Scientist: An aspartate on a strand, hydrogen-bonded by neighbouring binder residues, marks this site on a bacterial polymerase nucleotidyl transferase domain-containing protein.

The target is: MDATQTTDDLVRQIVQLAHPVKVFLFGSAVRGAMTADSDIDLLVVMPDGTHRRHTAQRLYCEISNIKTAFDLVVATPSDLERHGADSSLIYQTVLKEGKLLYAV

The starting nanobody is: QVQLQESGGGLVQPGGSLRLSCAASGFTFDALLMSWVRQAPGEGREWVSYIGGMTGRKYYARSVKGRFTIARDNVKNTLYLLMDSLKSDDTAVYYCARLGYDDDSDELVLHWGQGTQVTVSS

Structure prediction before any mutation:
Amino acid sequence: MDATQTTDDLVRQIVQLAHPVKVFLFGSAVRGAMTADSDIDLLVVMPDGTHRRHTAQRLYCEISNIKTAFDLVVATPSDLERHGADSSLIYQTVLKEGKLLYAV
Amino acid sequence: QVQLQESGGGLVQPGGSLRLSCAASGFTFDALLMSWVRQAPGEGREWVSYIGGMTGRKYYARSVKGRFTIARDNVKNTLYLLMDSLKSDDTAVYYCARLGYDDDSDELVLHWGQGTQVTVSS
């Protein structure tokens, strides 16, 4: 199963388990999809009020049959808006270089 | 209670090398991202490198790729930046940053260190 199929399966499971607002692919997987093999990093945007750590823990526990290692960052729209220019260096990388994989 | 303390900066000649360290305390080393950010005199902040929390995957800005290496030692709770082939354009204050969830509030929080000066001059 190639990296694209693995990413699609991962996103499908996240959507089914957590019902996110948006999911972005970022990090080396974005550059790897353009140049080389890489692992999967996802930003999972959940509605405001979501318990971020508990949601991440649940997703790690319940996602199955994914052979490639992956990282999840669970955030809310307020998180993305609240962080200023300093925080935006990291989130600009995700939002400018990342790939939107799912939106409601 | 998260504290980040950078060290290892200094004056170095072009082509030289330095190793920056960032000692972390007040949390388990379960950050979502750890990063190095630099700020040159009179300029805005520029991200340099980050490392993923679970997988340890490394990312670099184009200006430093191939010359800098980010590394993490979970036993010592320390983040490193190994800088080779230094140029005058690398002169800046280098900050360590940690993105994580606050234990009490569950807020997504970015913590900063105090910075360490790197000066590259002939």

Colleague: That is the target's Asp71; numbering runs sequentially along each chain, without an antibody scheme. All structures and binding outcomes here are computed, not measured.

Scientist: The first step changes binder Leu32 to Val and Lys58 to Trp. The leucine rests on target Val73, and the lysine grazes Arg31. Is predicted binding worse?

Colleague: Yes, worse. No reliable pose emerges, so contacts cannot explain why.

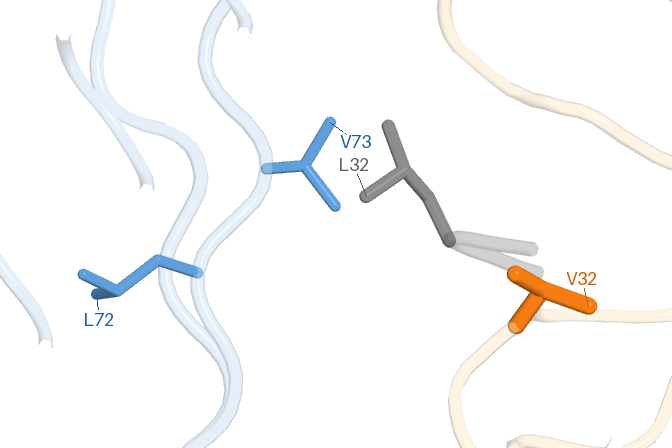
Leu32 to Val, with the old side chain gray, the new one orange, and target Leu72 and Val73 blue. Throughout, dashed lines are the polar contacts of just the one model drawn; the text goes by what most predictions agree on, which may be fewer bonds.

Scientist: Binder Asp30 salt-bridges target Arg53, while Tyr101 lies against target Arg52 and Arg53 and hydrogen-bonds Val74's backbone. Could Asp30 to Thr with Tyr101 to Glu cost some grip?

Colleague: Yes, the predicted grip loosens, and the pose is uncertain. Either substitution could be responsible.

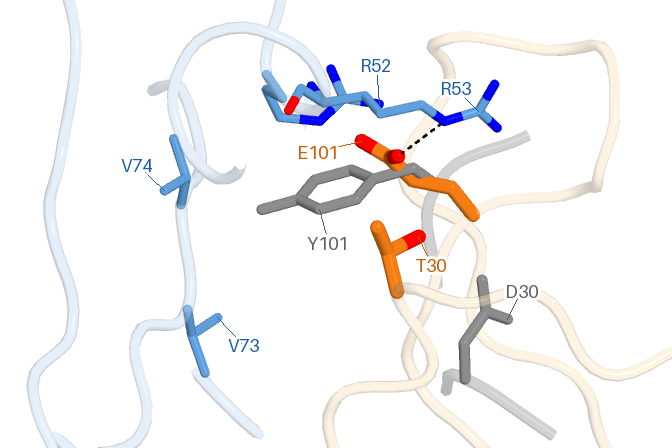
Tyr101 to Glu and Asp30 to Thr, beside target Arg52, Arg53 and Val74.

Scientist: Characterise Gly52 to Met, in CDR2. The glycine hardly reaches target Asp71.

Colleague: Improved predicted binding, so this becomes the working design. Methionine meets target Phe26, Asp41 and Asp71, probably filling space that glycine leaves empty.

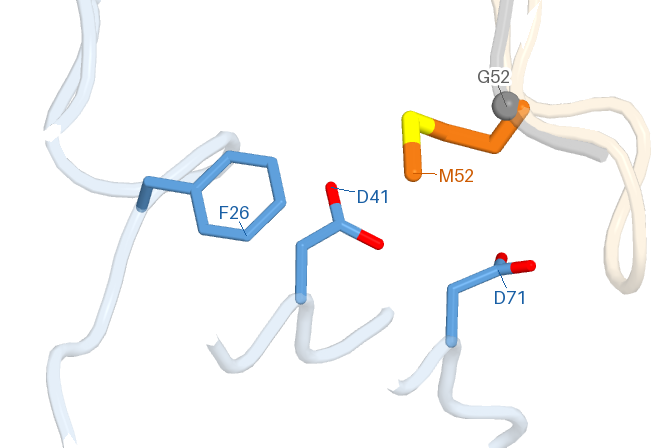
Gly52 to Met, beside target Phe26, Asp41 and Asp71.

Scientist: Binder Tyr50 and Leu99 brush target Gly27 and Ile90, respectively. With Tyr50 to Lys and Leu99 to His, does it hold on differently?

Colleague: Yes, it is predicted to lose much of its hold, with no dependable pose. Polar replacements may suit this partly hydrophobic surface poorly.

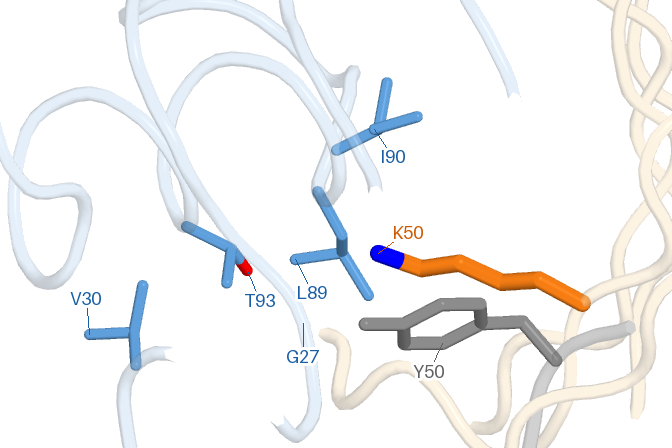
Tyr50 to Lys, near target Gly27, Ile90 and Thr93.

Scientist: Does Met52 to Leu favour or disfavour binding, given methionine's contacts with target Phe26, Asp41 and Asp71?

Colleague: It disfavours predicted binding. Leucine keeps the aspartates but misses Phe26, and binder Thr55 loses packing on target Ala69 and Phe70. Methionine's longer, unbranched chain seems to fit better.

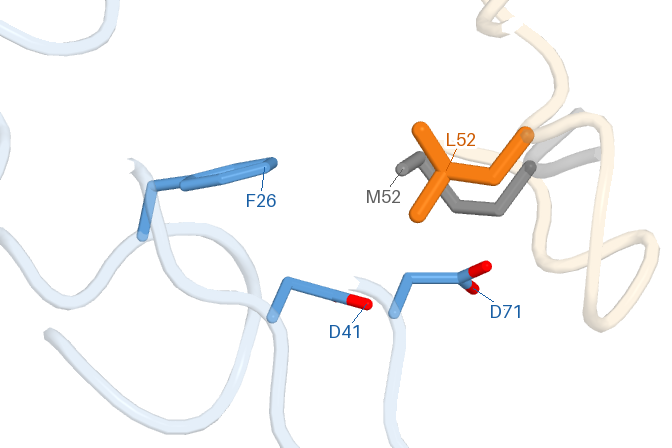
Met52 to Leu, beside target Phe26, Asp41 and Asp71.

Scientist: Briefly, how does Thr55 to Arg with Tyr101 to Glu change binding? The threonine sits against target Ala69 and Phe70 and hydrogen-bonds Asp71; the tyrosine covers Arg52, Arg53 and Val74.

Colleague: It severely erodes predicted binding, leaving no trustworthy pose. Both variants carrying binder Glu101 suffer, though neither isolates it.

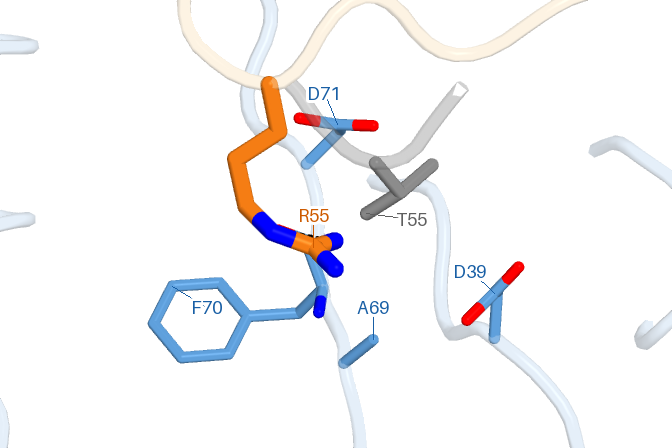
Thr55 to Arg, near target Ala69, Phe70 and Asp71.

Scientist: In CDR3, Glu107 skims target Arg52 and Arg82. Is Glu107 to Pro worse than the working design?

Colleague: Yes, it is predicted to bind worse. Proline leans on Arg52, but binder Asp106 loses packing on target His51 and Arg52 and a hydrogen bond to Arg52's backbone. The rigid ring may distort the loop.

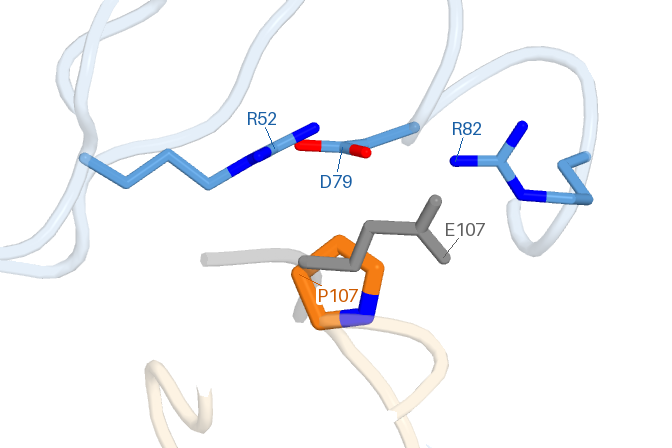
Glu107 to Pro, near target Arg52, Asp79 and Arg82.

Scientist: Could Arg57 to Asn with Tyr59 to His cost some grip? In CDR2, the arginine salt-bridges target Asp39; the tyrosine touches Gly27 and hydrogen-bonds Asp41.

Colleague: No, the modelled grip tightens, and both carry forward. The asparagine hydrogen-bonds target Asp39, and the histidine bonds Ser28 and Asp41. Compact polar groups apparently suit this patch.

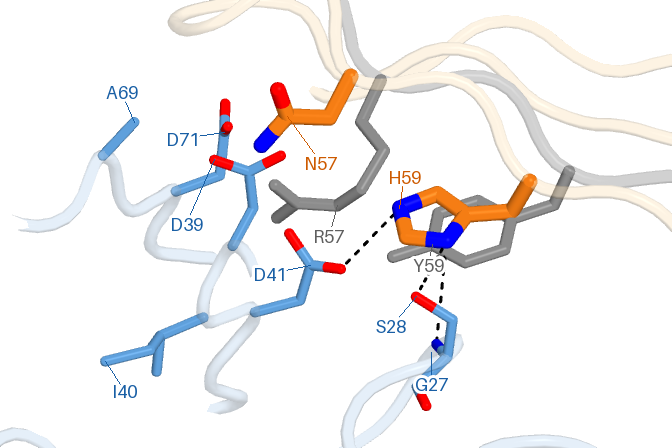
Tyr59 to His and Arg57 to Asn, beside target Ser28, Asp39 and Asp41.

Scientist: Characterise Met54 to Arg. This CDR2 methionine rests on target Tyr60, and its backbone hydrogen-bonds Asp71.

Colleague: Greatly improved predicted binding, so it joins the working design. Arginine keeps those contacts and adds a hydrogen bond to target Phe70's backbone. Its long stem probably packs like methionine while its tip donates the bond.

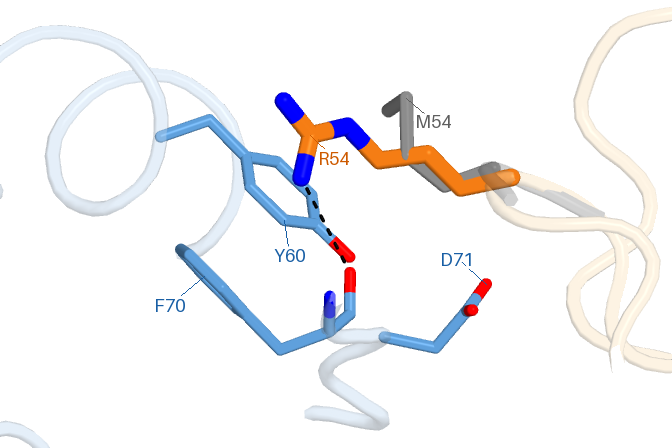
Met54 to Arg, beside target Tyr60, Phe70 and Asp71.

Scientist: Binder Tyr50 now lies against target Phe26 and Thr93. Does Tyr50 to Asn alter the hold?

Colleague: Yes, the binder is expected to lose hold. Asparagine only grazes target Ile90, and binder His59 loses its bond to target Ser28's backbone. The ring's bulk likely matters.

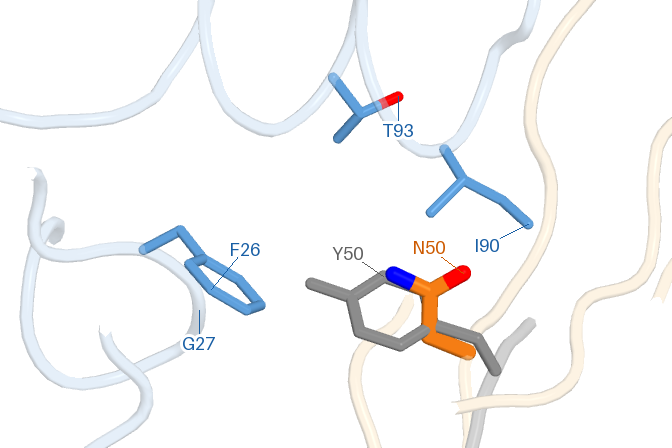
Tyr50 to Asn, near target Phe26, Ile90 and Thr93.

Scientist: Comment on Thr55 to Phe with Leu110 to Ile. The threonine hydrogen-bonds target Asp71 through side chain and backbone; the CDR3 leucine contacts target Leu89.

Colleague: The pair disfavours predicted binding. Phenylalanine, lacking a hydroxyl, keeps only the backbone bond of the two, and binder Arg54 loses its bond to target Phe70. Isoleucine shifts to target His83 and Tyr91, so either substitution may contribute.

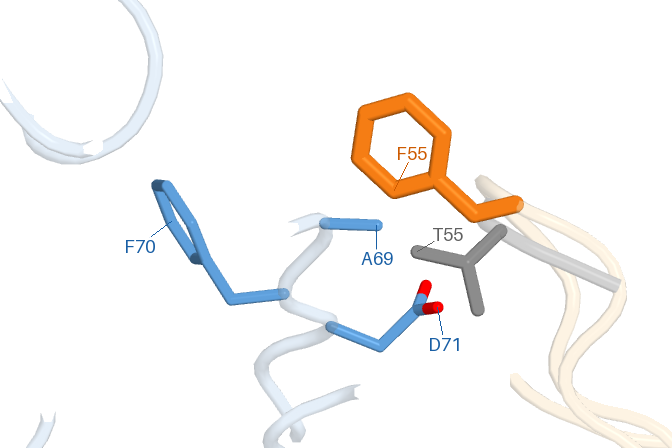
Thr55 to Phe, beside target Ala69, Phe70 and Asp71.

Scientist: How does reverting His59 to Tyr change binding? The histidine hydrogen-bonds target Ser28 and Asp41.

Colleague: It erodes computed binding. Tyrosine keeps Asp41 but loses Ser28, and binder Thr55 trades its side-chain bond from target Asp71 to Asp41. This suggests histidine helps in its own right, probably through Ser28.

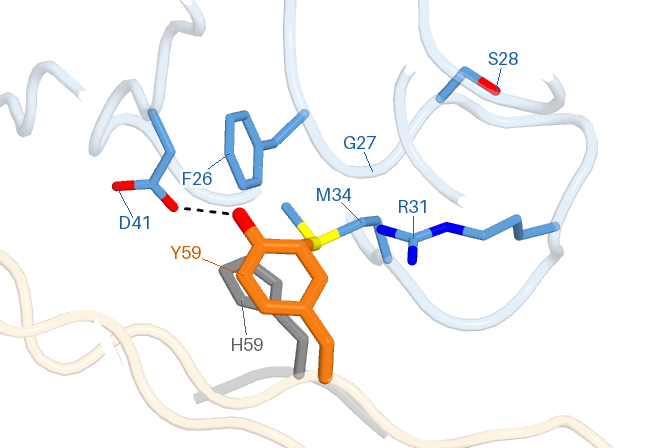
His59 to Tyr, near target Gly27, Ser28, Arg31 and Asp41.

Scientist: CDR1's Ser35 touches target Leu89, and CDR3's Leu99 touches target Ile90. Is Ser35 to Asn with Leu99 to Met worse at binding?

Colleague: Yes, far worse in the prediction. Methionine reaches target Ile90 and Tyr91, but asparagine finds no lasting contact, and binder Trp47 leaves target Leu89 and Thr93. Together they may disturb this hydrophobic patch.

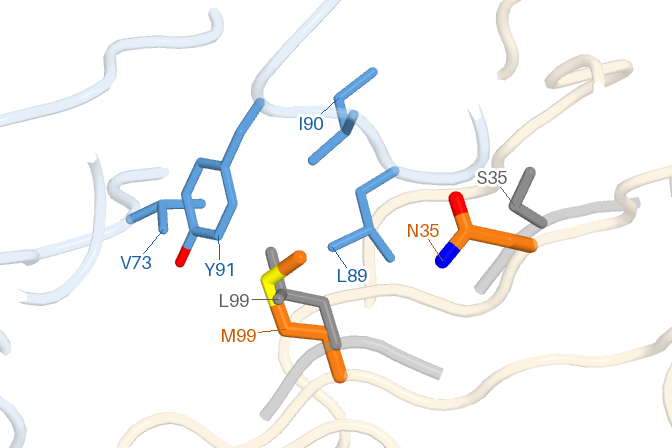
Leu99 to Met and Ser35 to Asn, near target Leu89, Ile90 and Tyr91.

Scientist: Could Arg54 to Tyr cost some grip? The arginine lies on target Tyr60 and bonds Phe70's backbone.

Colleague: Yes, the predicted grip loosens sharply. Tyrosine still meets Tyr60 but, like methionine, lacks the Phe70 bond, which points to that bond as arginine's advantage.

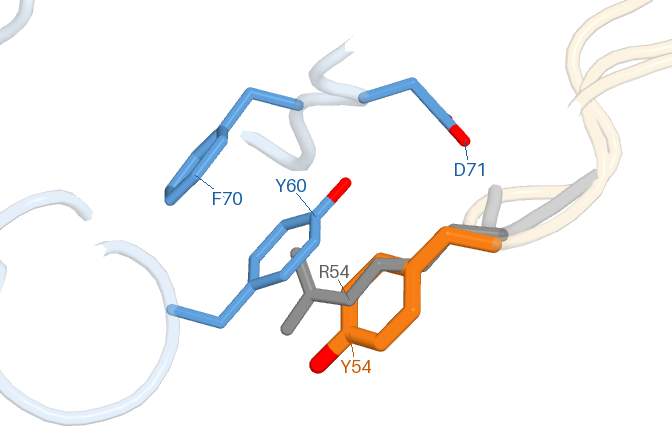
Arg54 to Tyr, beside target Tyr60, Phe70 and Asp71.

Scientist: Characterise Glu107 to Asp, where glutamate only brushes target Arg52 and Arg82.

Colleague: Essentially unchanged predicted binding, so glutamate stays. Aspartate gains a salt bridge to Arg52, perhaps offset by the cost of shedding water.

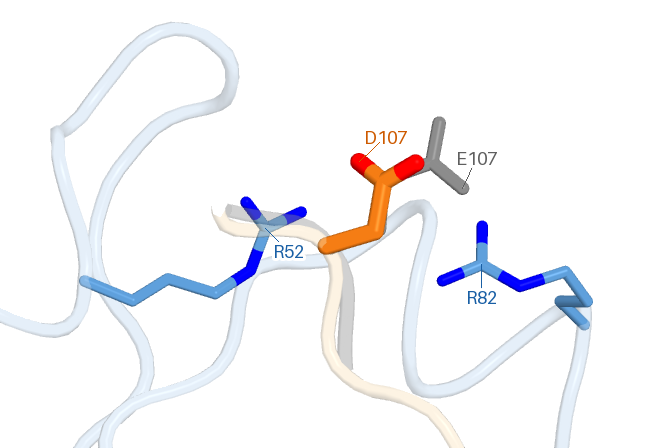
Glu107 to Asp, near target Arg52 and Arg82.

Scientist: CDR1's Leu33 scarcely meets target Leu89. With Leu33 to Ile, does the binder hold on differently?

Colleague: Not really; the modelled hold is about the same, and leucine stays. Isoleucine settles against target Phe26 and Leu89, but that packing brings no evident gain.

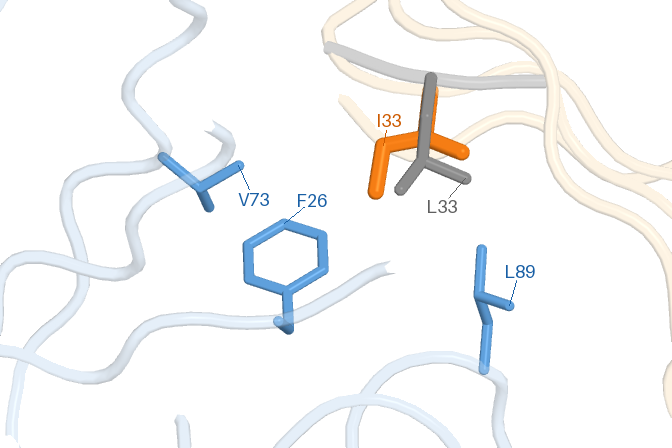
Leu33 to Ile, near target Phe26, Val73 and Leu89.

Scientist: Which design comes out best?

Colleague: The one combining Gly52 to Met, Met54 to Arg, Arg57 to Asn and Tyr59 to His. It is predicted to bind far better than the start, with a confidently modelled interface.

Its sequence is: QVQLQESGGGLVQPGGSLRLSCAASGFTFDALLMSWVRQAPGEGREWVSYIMGRTGNKHYARSVKGRFTIARDNVKNTLYLLMDSLKSDDTAVYYCARLGYDDDSDELVLHWGQGTQVTVSS

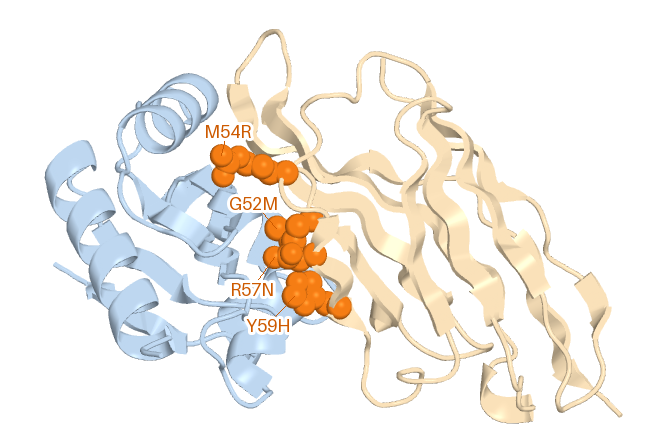
The final complex, with the target pale blue, the binder pale orange and side chains that differ from the start as orange spheres.

Scientist: What does this target want from a binder?

Colleague: The predictions favour a CDR2 fitted closely around target Asp71. On the binder, that means an aromatic ring at 50, flexible methionine at 52, arginine at 54 to reach the target's backbone, and probably a small hydroxyl side chain at 55. Compact hydrogen-bonding residues at 57 and 59 suit target Asp39, Asp41 and Ser28, though only 59 is tested alone.

Elsewhere, binder Asp30, Tyr101, Asp103 and Asp106 engage target Arg52 and Arg53 with acidic groups and a ring, while binder Ser35, Trp47, Leu99, Leu108 and Leu110 cover target Leu89 and Ile90.

The predictions argue against leucine at 52, tyrosine at 54 or 59, asparagine at 50 and proline at 107. Bulk at 55, glutamate at 101, and asparagine at 35 with methionine at 99 also look unfavourable, though that evidence comes only from paired substitutions.